Designing a minibinder against an M28 family peptidase

The target is an M28 family peptidase from Aliarcobacter cryaerophilus, or possibly one domain of it.

Target sequence: MLETLKYLTQIKPARNYRNIDSLNNIASYLEDRFKQIGLETSFQNYIVDNNEYKNIIATLNSKYEKRLIIGAHYDVCGNFQGADDNASAVAGLIQTAKKLYKIKDILPIRIDFVCFTLEEPPYYGTQNMGSHVYAKYLFDNKIDVIGMINYEMIGYYTNDNVDLSKFSMFITKKQADISKGNFIVY

Starting binder sequence: MKKTKIATVIVIKFVGDDASAEVYEYEVPEDDNDSVEYAAAGVAADDDGDDPDEITLVIVMYN

The two are predicted to dock like this:
């Protein structure tokens, strides 16, 4: 976890929408981390203003049709290191993937761990958000989604020890629009 | 003749570096989404009594 957090925050130039090479280096790093766990990996590539951006998708139990999505964004706003927003959440997502991989054989569902690009301004609230591109793919392909958990951590970006218990603070209870299933976190 | 469906409840617990899960199946009336979800909420609420670092995720899905 600390190793991932250090890598994400130390990459230069900062991993923002202008610095495509930094984003791509991080995407390759995250792909390798998920592969080391044992997960299948893929990229969802898309074009914004003549630049290619990508979401990273790591899949557990790909044989099942119904899937749970657990996501975190990996871009930053401006030239910030982004330890709190959102490197700590990405590091936590990798730890969650490690834990769930250990019990994959008893889980009767697919789980996609998704690292989203372009979640910060100027793309926040637009169709070009990585989360929007991914959600549109799920909708257009009639993918049977159980639900989506989005990781966002509030912590001090100068703190080398991230408190993992704060992940529960950001798990959103979806109001049941819900032919598909519910999830509850306490 | 009443129509039924299968509700699958997955209870995942995260403690330290590990996770565990239990999977339950219930046959319920096709229009009953409330009884299983209410019971699942009770399971999630009861599990933090002895270990404050334990996180529980409860998933309800219908087949």

The site includes a target helix running through T96 to I106 and the loop after it, where hydrophobic L100, I103, L107, P108 and I109 lie beside the charged K99 and K102. The 63-residue binder has three strands and a helix. At the start, its first two strands cover this patch, while its third reaches target K66, I146, I149 and F183.

All structures and binding effects described here are inferred by computation, not observed in experiments. Each design makes swaps in the current lead, the best binder so far, and is compared with it.

1. Q: What do I12F in the binder's first strand and Y62F in its third do? A: Predicted affinity falls. Binder I12 rests against target L100 and L107, and the larger phenylalanine also reaches L68, I109 and I111. The binder shifts, however, and its F14 leaves target T96, K99 and L100 for I149 and M169. Position 62 trades a backbone hydrogen bond to target K66 for one with N182. The new contacts may not repay the lost grip on the helix.

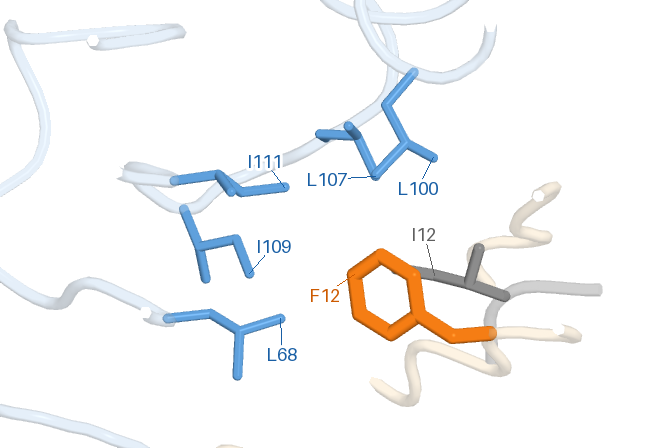
I12F beside target L68, L100, L107, I109 and I111, with the old side chain gray, the new one orange and target residues blue. Only one of the repeated predictions is pictured each time, with dashes for its possible hydrogen bonds; the text goes by what most predictions agree on, which may be fewer bonds.

2. Q: How does the binder fare with F14Y and A19W in its first two strands and A41F in its helix? A: Predicted affinity falls sharply, and no reliable bound arrangement emerges. In the current lead, F14 and A19 both lie against the target helix near K99. A hydroxyl on one or a bulky ring on the other could crowd that fit.

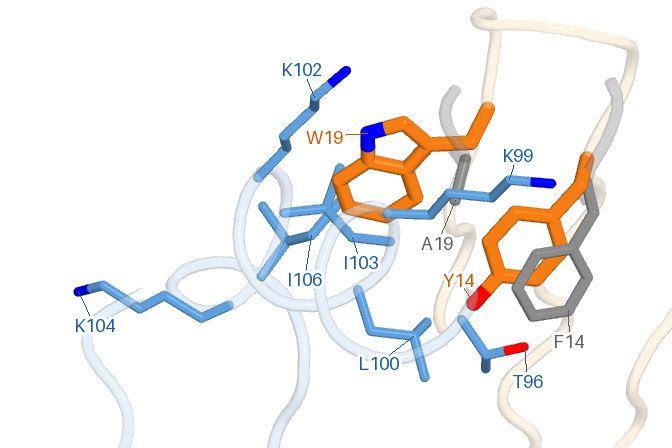
A19W and F14Y overlaid on the earlier pose, near target T96, K99, L100 and I103.

3. Q: What if A41F is paired with V23M in the second strand? A: Predicted affinity holds about steady. Methionine covers target P108 as valine does, and F41 settles against target I184, which alanine only grazes. Since A41F is tolerated here, the strand swaps are the likelier cause of the loss in design 2.

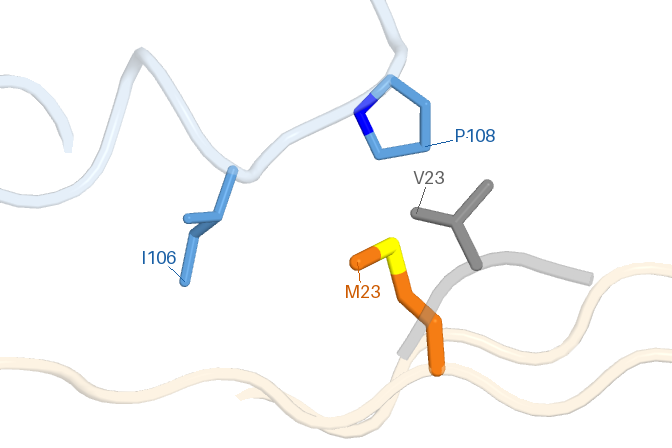
V23M with target I106 and P108.

4. Q: What follows from D17E in the loop between the first two strands and A21E in the second strand? A: There is a large fall in predicted affinity, and the binder cannot be placed with confidence. In the current lead, D17 has a backbone hydrogen bond to target K102 and A21 sits against target I106. D17E keeps its charge, whereas A21E brings a new one to a hydrophobic contact, making it the more plausible problem.

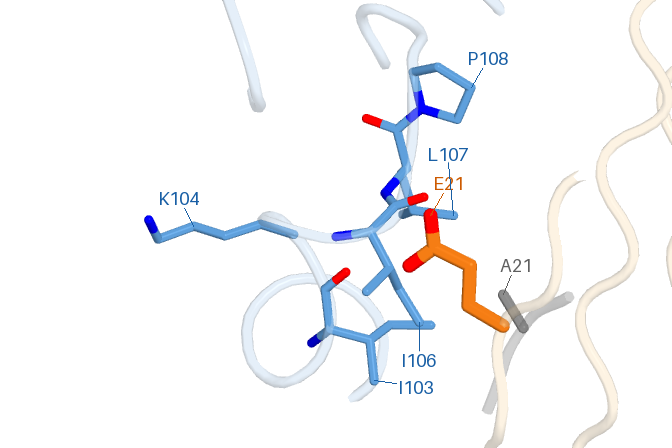
A21E overlaid on the earlier pose, near target I103, I106, L107 and P108.

5. Q: How about D18L in the second strand with A41I in the helix? A: Predicted affinity barely moves. Leucine gives up the salt bridge from D18 to target K102 and only brushes K99, and binder D17 loses its hydrogen bond too. I41 gains packing against target I184. Either the K102 links matter little or the changes offset each other.

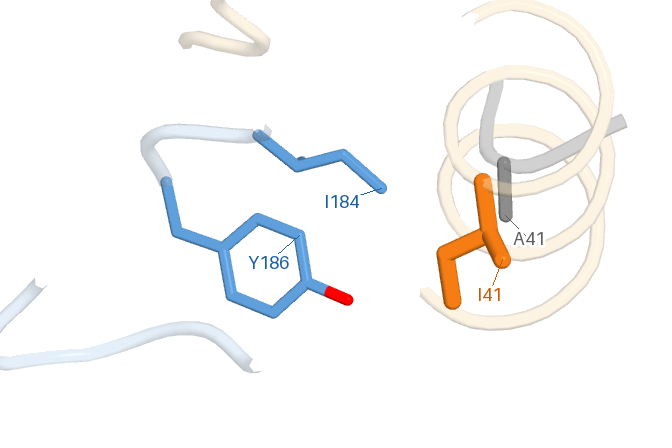
A41I with target I184 and Y186.

6. Q: What happens with D17W and D18W where the loop enters the second strand, plus V60S in the third? A: Predicted affinity falls steeply, leaving no dependable pose. The two aspartates normally engage target K102, while V60 has no lasting target contact. Design 5 tolerates losing the K102 links, so tryptophan bulk, or serine's weaker preference for strands, seems a better explanation.

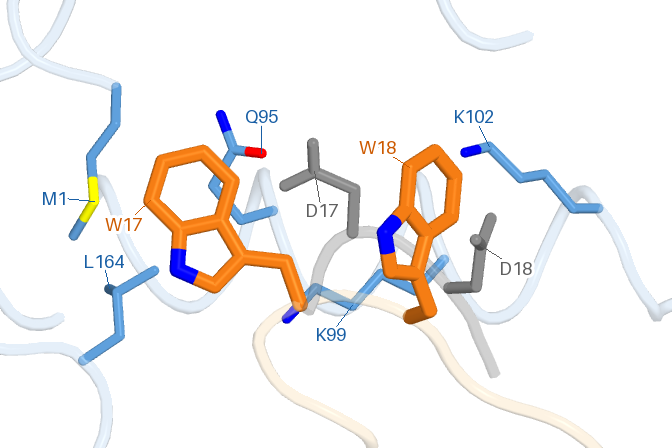
D17W and D18W overlaid on the earlier pose, near target Q95, K99 and K102.

7. Q: What comes of F14L in the first strand, D17Q in the following loop and A45V in the helix? A: Predicted affinity is about unchanged. Leucine keeps the ring's contacts with target K99 and L100 but not T96, and binder I12 loses its packing on L100. Q17 retains the backbone hydrogen bond to target K102, and position 45 stays out of steady contact. A smaller hydrophobic residue appears adequate at 14.

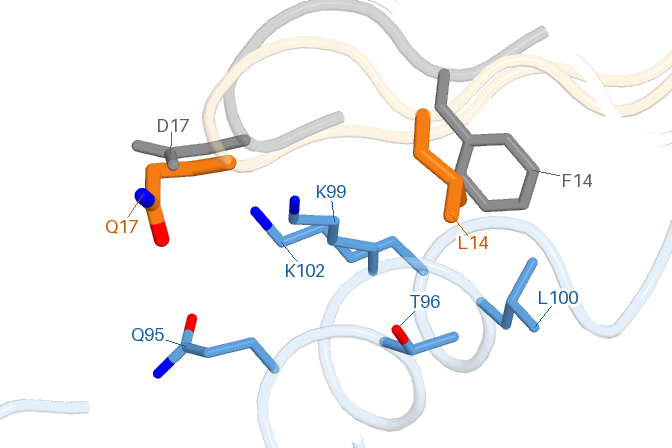
F14L and D17Q with target T96, K99, L100 and K102.

8. Q: And F14Y combined with the loop swaps G16E and E54R? A: Predicted affinity falls a long way. Y14 still meets target T96, K99 and L100, E16 keeps glycine's backbone hydrogen bond to K99, and position 54 has no steady partner before or after. Only the hydrogen bond from binder Y62 to target K66 disappears, so the contacts do not explain a loss this large.

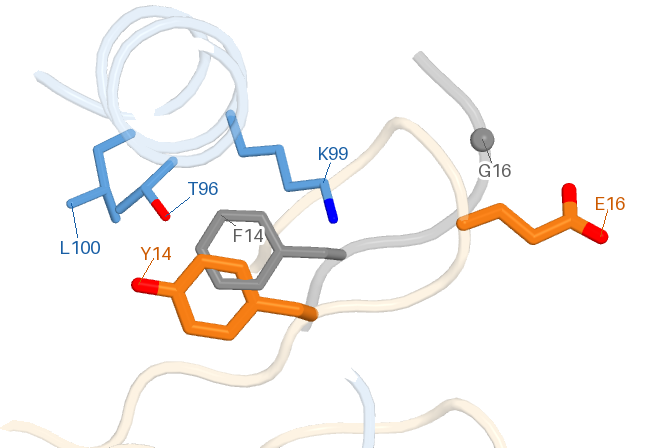
F14Y and G16E with target T96, K99 and L100.

9. Q: What is the effect of A41I in the helix with T56S in the third strand? A: Predicted affinity stays roughly level. Where alanine grazes target I184, isoleucine leans on Y186. S56 lightly touches target M169, where threonine has no steady contact. Once again, added packing at 41 comes with no clear benefit.

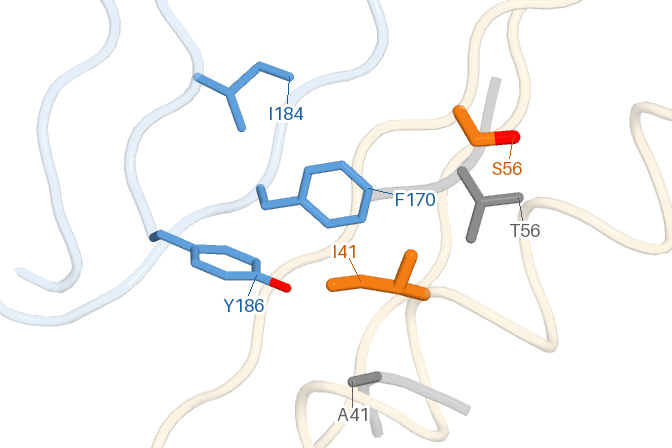
T56S and A41I with target F170, I184 and Y186.

10. Q: How do I10A and I12Y, both in the first strand, turn out? A: Predicted affinity falls heavily, and the binder's placement becomes uncertain. The original isoleucines cover target P108 and I109, and L100 and L107, respectively. Alanine probably leaves a gap, while tyrosine may push a polar hydroxyl into a nonpolar patch.

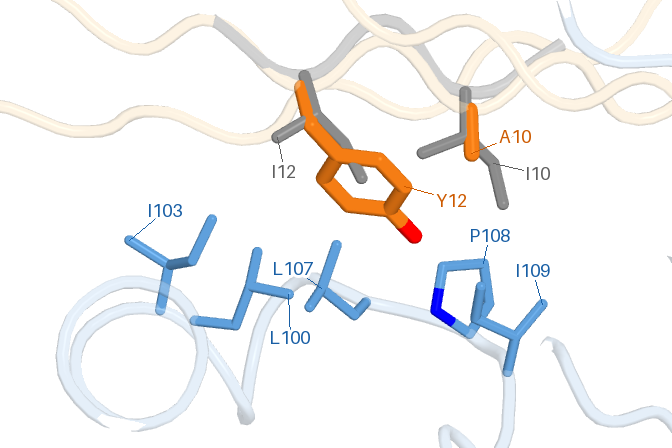
I12Y and I10A overlaid on the earlier pose, near target L100, L107, P108 and I109.

11. Q: What about A19Q in the second strand and Y62K in the third? A: The result is a sharp fall in predicted affinity, with no trustworthy pose. Binder A19 fits against target K99 and I103, where a longer, polar glutamine may lack room. Y62 has a backbone hydrogen bond to target K66, so lysine there could bring like charges together. Either swap could be responsible.

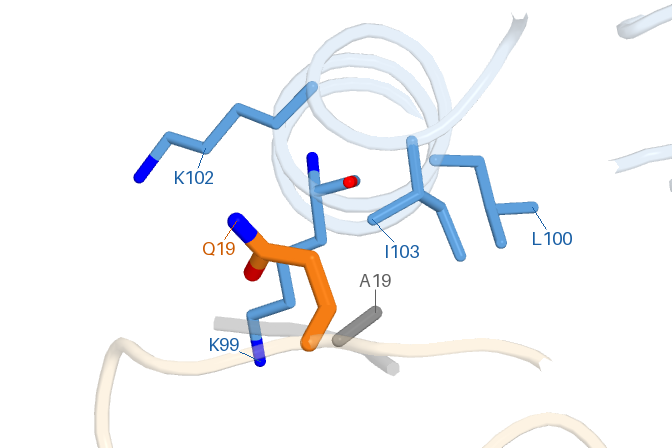
A19Q overlaid on the earlier pose, near target K99, L100, K102 and I103.

12. Q: What do I12V in the first strand and D18M in the second do? A: Predicted affinity remains much the same. The shorter valine only skims target L100, I103 and L107. Methionine grazes target K99, and the links from positions 17 and 18 to K102 are lost. As in design 5, that salt bridge looks dispensable.

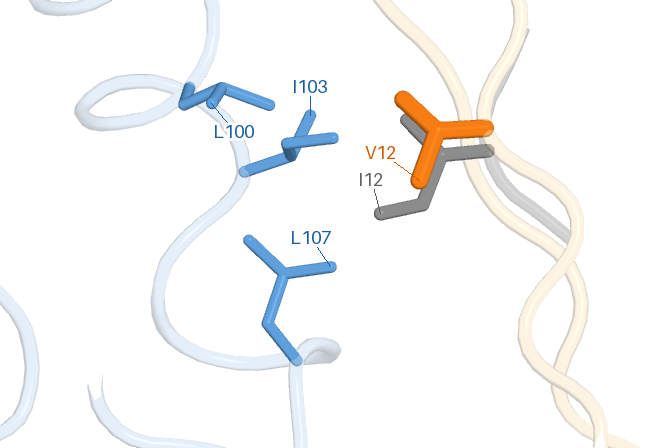
I12V with target L100, I103 and L107.

13. Q: How does a design with I10F and F14L in the first strand and A44W in the helix compare? A: Its predicted affinity falls far below the current lead's, and its pose is unresolved. F14L is tolerated in design 7, which points toward the two enlargements. Phenylalanine may not fit where I10 meets target P108 and I109, or tryptophan where A44 brushes target I184.

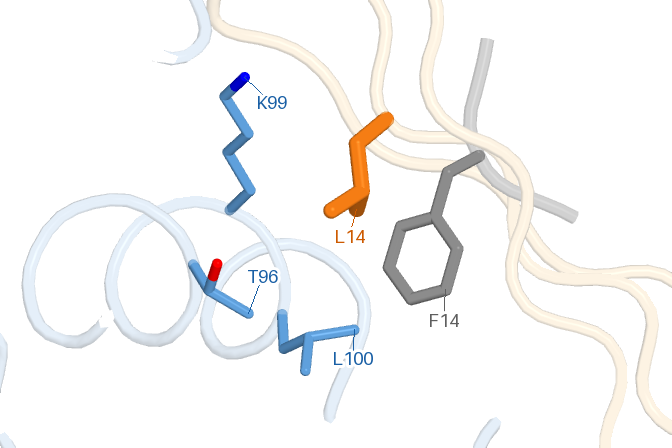
F14L with target T96, K99 and L100.

14. Q: What happens with I55W and V58A in the third strand and E54N just before it? A: Predicted affinity rises, and this design becomes the current lead. W55 lies against target F183, whereas isoleucine has no steady contact, and N54 newly brushes target K180. V58 only grazes target F183 and I184, but A58 packs against I184 and forms backbone-to-backbone hydrogen bonds with F183 and V185. The smaller residue may let the chains pair while tryptophan adds buried surface, though no swap is tested alone. All three carry forward.

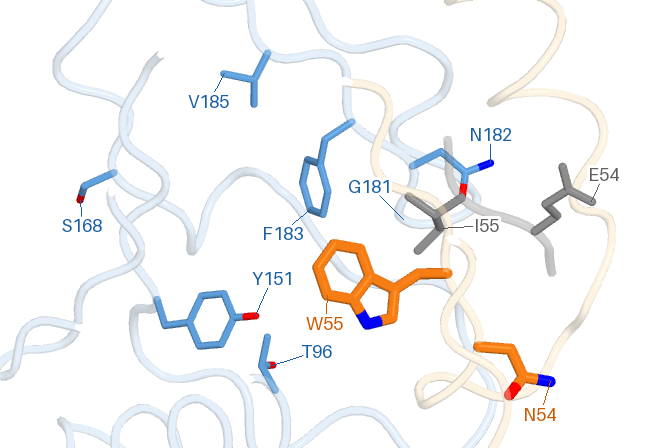
I55W and E54N with target G181, N182, F183 and V185.

15. Q: What follows from A44R in the helix and I59T in the third strand? A: Predicted affinity falls. Arginine loses alanine's backbone hydrogen bond to target N182, and threonine barely reaches target I146, which isoleucine covers. The binder shifts, separating its E37, W55 and T56 from their contacts with target Y186, F183 and N182, respectively. A long charged residue at 44 or reduced hydrophobic contact at 59 could unsettle this side of the interface.

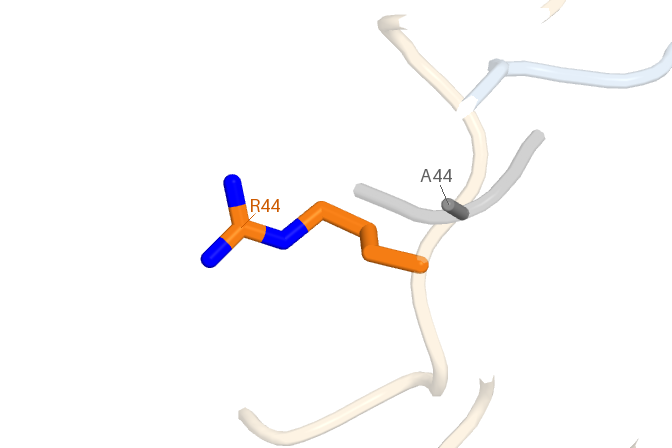
A44R, with the old binder overlaid on the new pose.

16. Q: How about V36A in the helix and D48L in the loop after it? A: Predicted affinity rises, so both swaps join the current lead. Neither position has a steady target contact before or after, but the pose changes. Binder E37 now hydrogen bonds to target S168, A40 rests on target F170, and D47 forms a salt bridge with target K174. Hydrogen bonds from binder A44 and T56 to the target's N182–F183 stretch are lost. The effect seems indirect, and the contacts do not reveal how the swaps cause it.

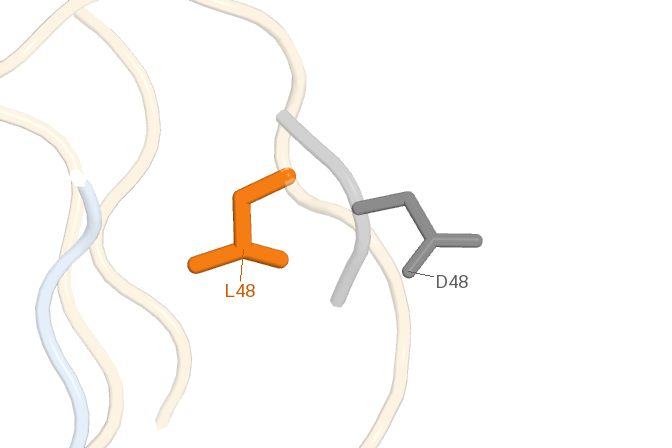
D48L, with the old binder overlaid on the new pose.

17. Q: What comes of F14W and A19M in the first two strands, with N33H in a loop? A: Predicted affinity falls greatly. Tryptophan only grazes target T96, giving up phenylalanine's packing, and methionine meets target K99 and L100 instead of K99 and I103. H33 loses a faint contact with target S165. As the binder moves, its links to target K102 break, and D17 replaces G16 in bonding to K99. The added bulk plausibly disturbs the fit against the target helix.

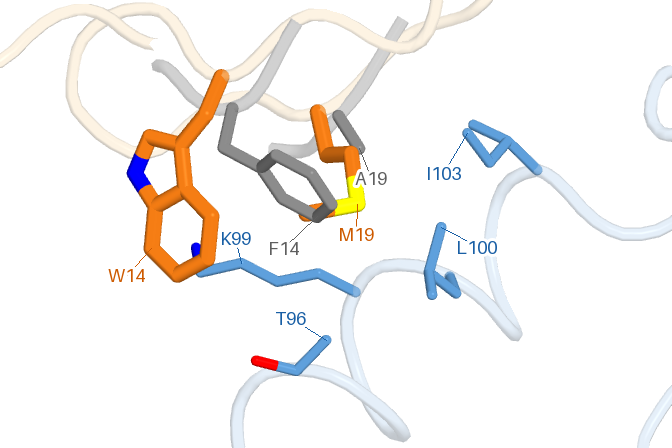
A19M and F14W with target T96, K99, L100 and I103.

18. Q: What do K5R in the first strand and Y38D in the helix do? A: Predicted affinity is essentially unchanged, and neither swap is kept. Both positions lack steady target contacts before and after. Binder L57 and M61 lose their packing on target M169 and F167, respectively, at no evident cost.

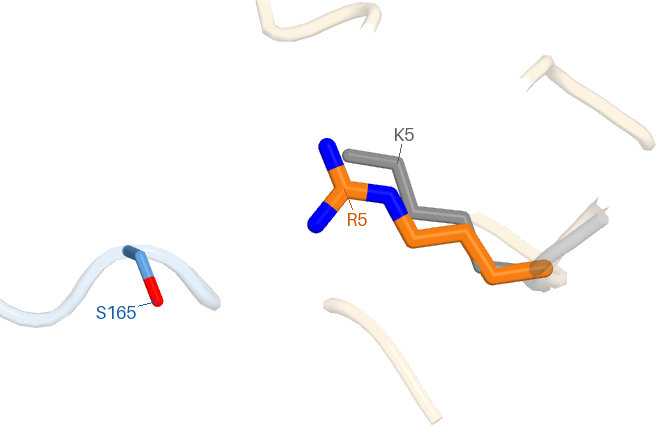
K5R with target S165.

The best binder overall is design 16, which carries V36A, D48L, E54N, I55W and V58A. Its predicted affinity is far above that of the start, and its interface is modelled with confidence.

Final sequence: MKKTKIATVIVIKFVGDDASAEVYEYEVPEDDNDSAEYAAAGVAADDLGDDPDNWTLAIVMYN

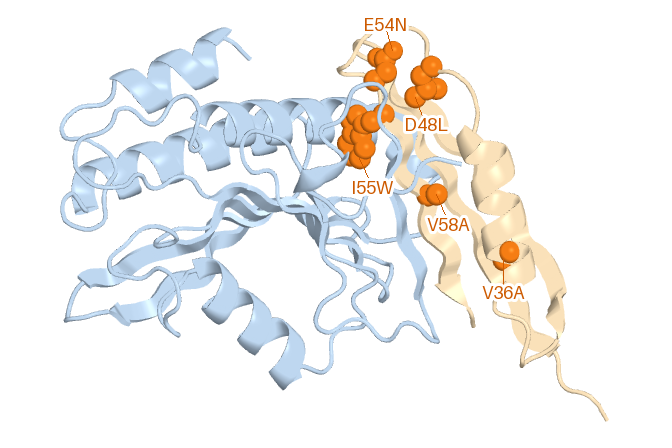
The final complex, with the target pale blue, the binder pale orange and side chains that differ from the start as orange spheres.

The predictions favor a binder that grips two neighboring surfaces. On the target helix and loop, they favor hydrophobic binder residues I10, I12, F14 and V23, with small alanines at 19 and 21. Valine at 12, leucine at 14 and methionine at 23 are tolerated, as is losing the salt bridge to target K102.

On the second surface, they favor strand pairing, with the backbones of binder T56, A58, V60 and Y62 bonding to target T172, F170, S168 and K166. Hydrophobic W55, L57, I59 and M61 cover target residues including I171, M169, I146 and F167. The binder's small A40, A44 and A58 lie against target F170, while its acidic D47 and D50 pair with target K174, and its E37 bonds to target S168.

The predictions argue against aromatic residues at binder positions 10 and 12, alanine at 10, tyrosine or tryptophan at 14, larger residues at 19 or 44, and charge at 21. Each of these appears only alongside other swaps, so each warning remains an inference.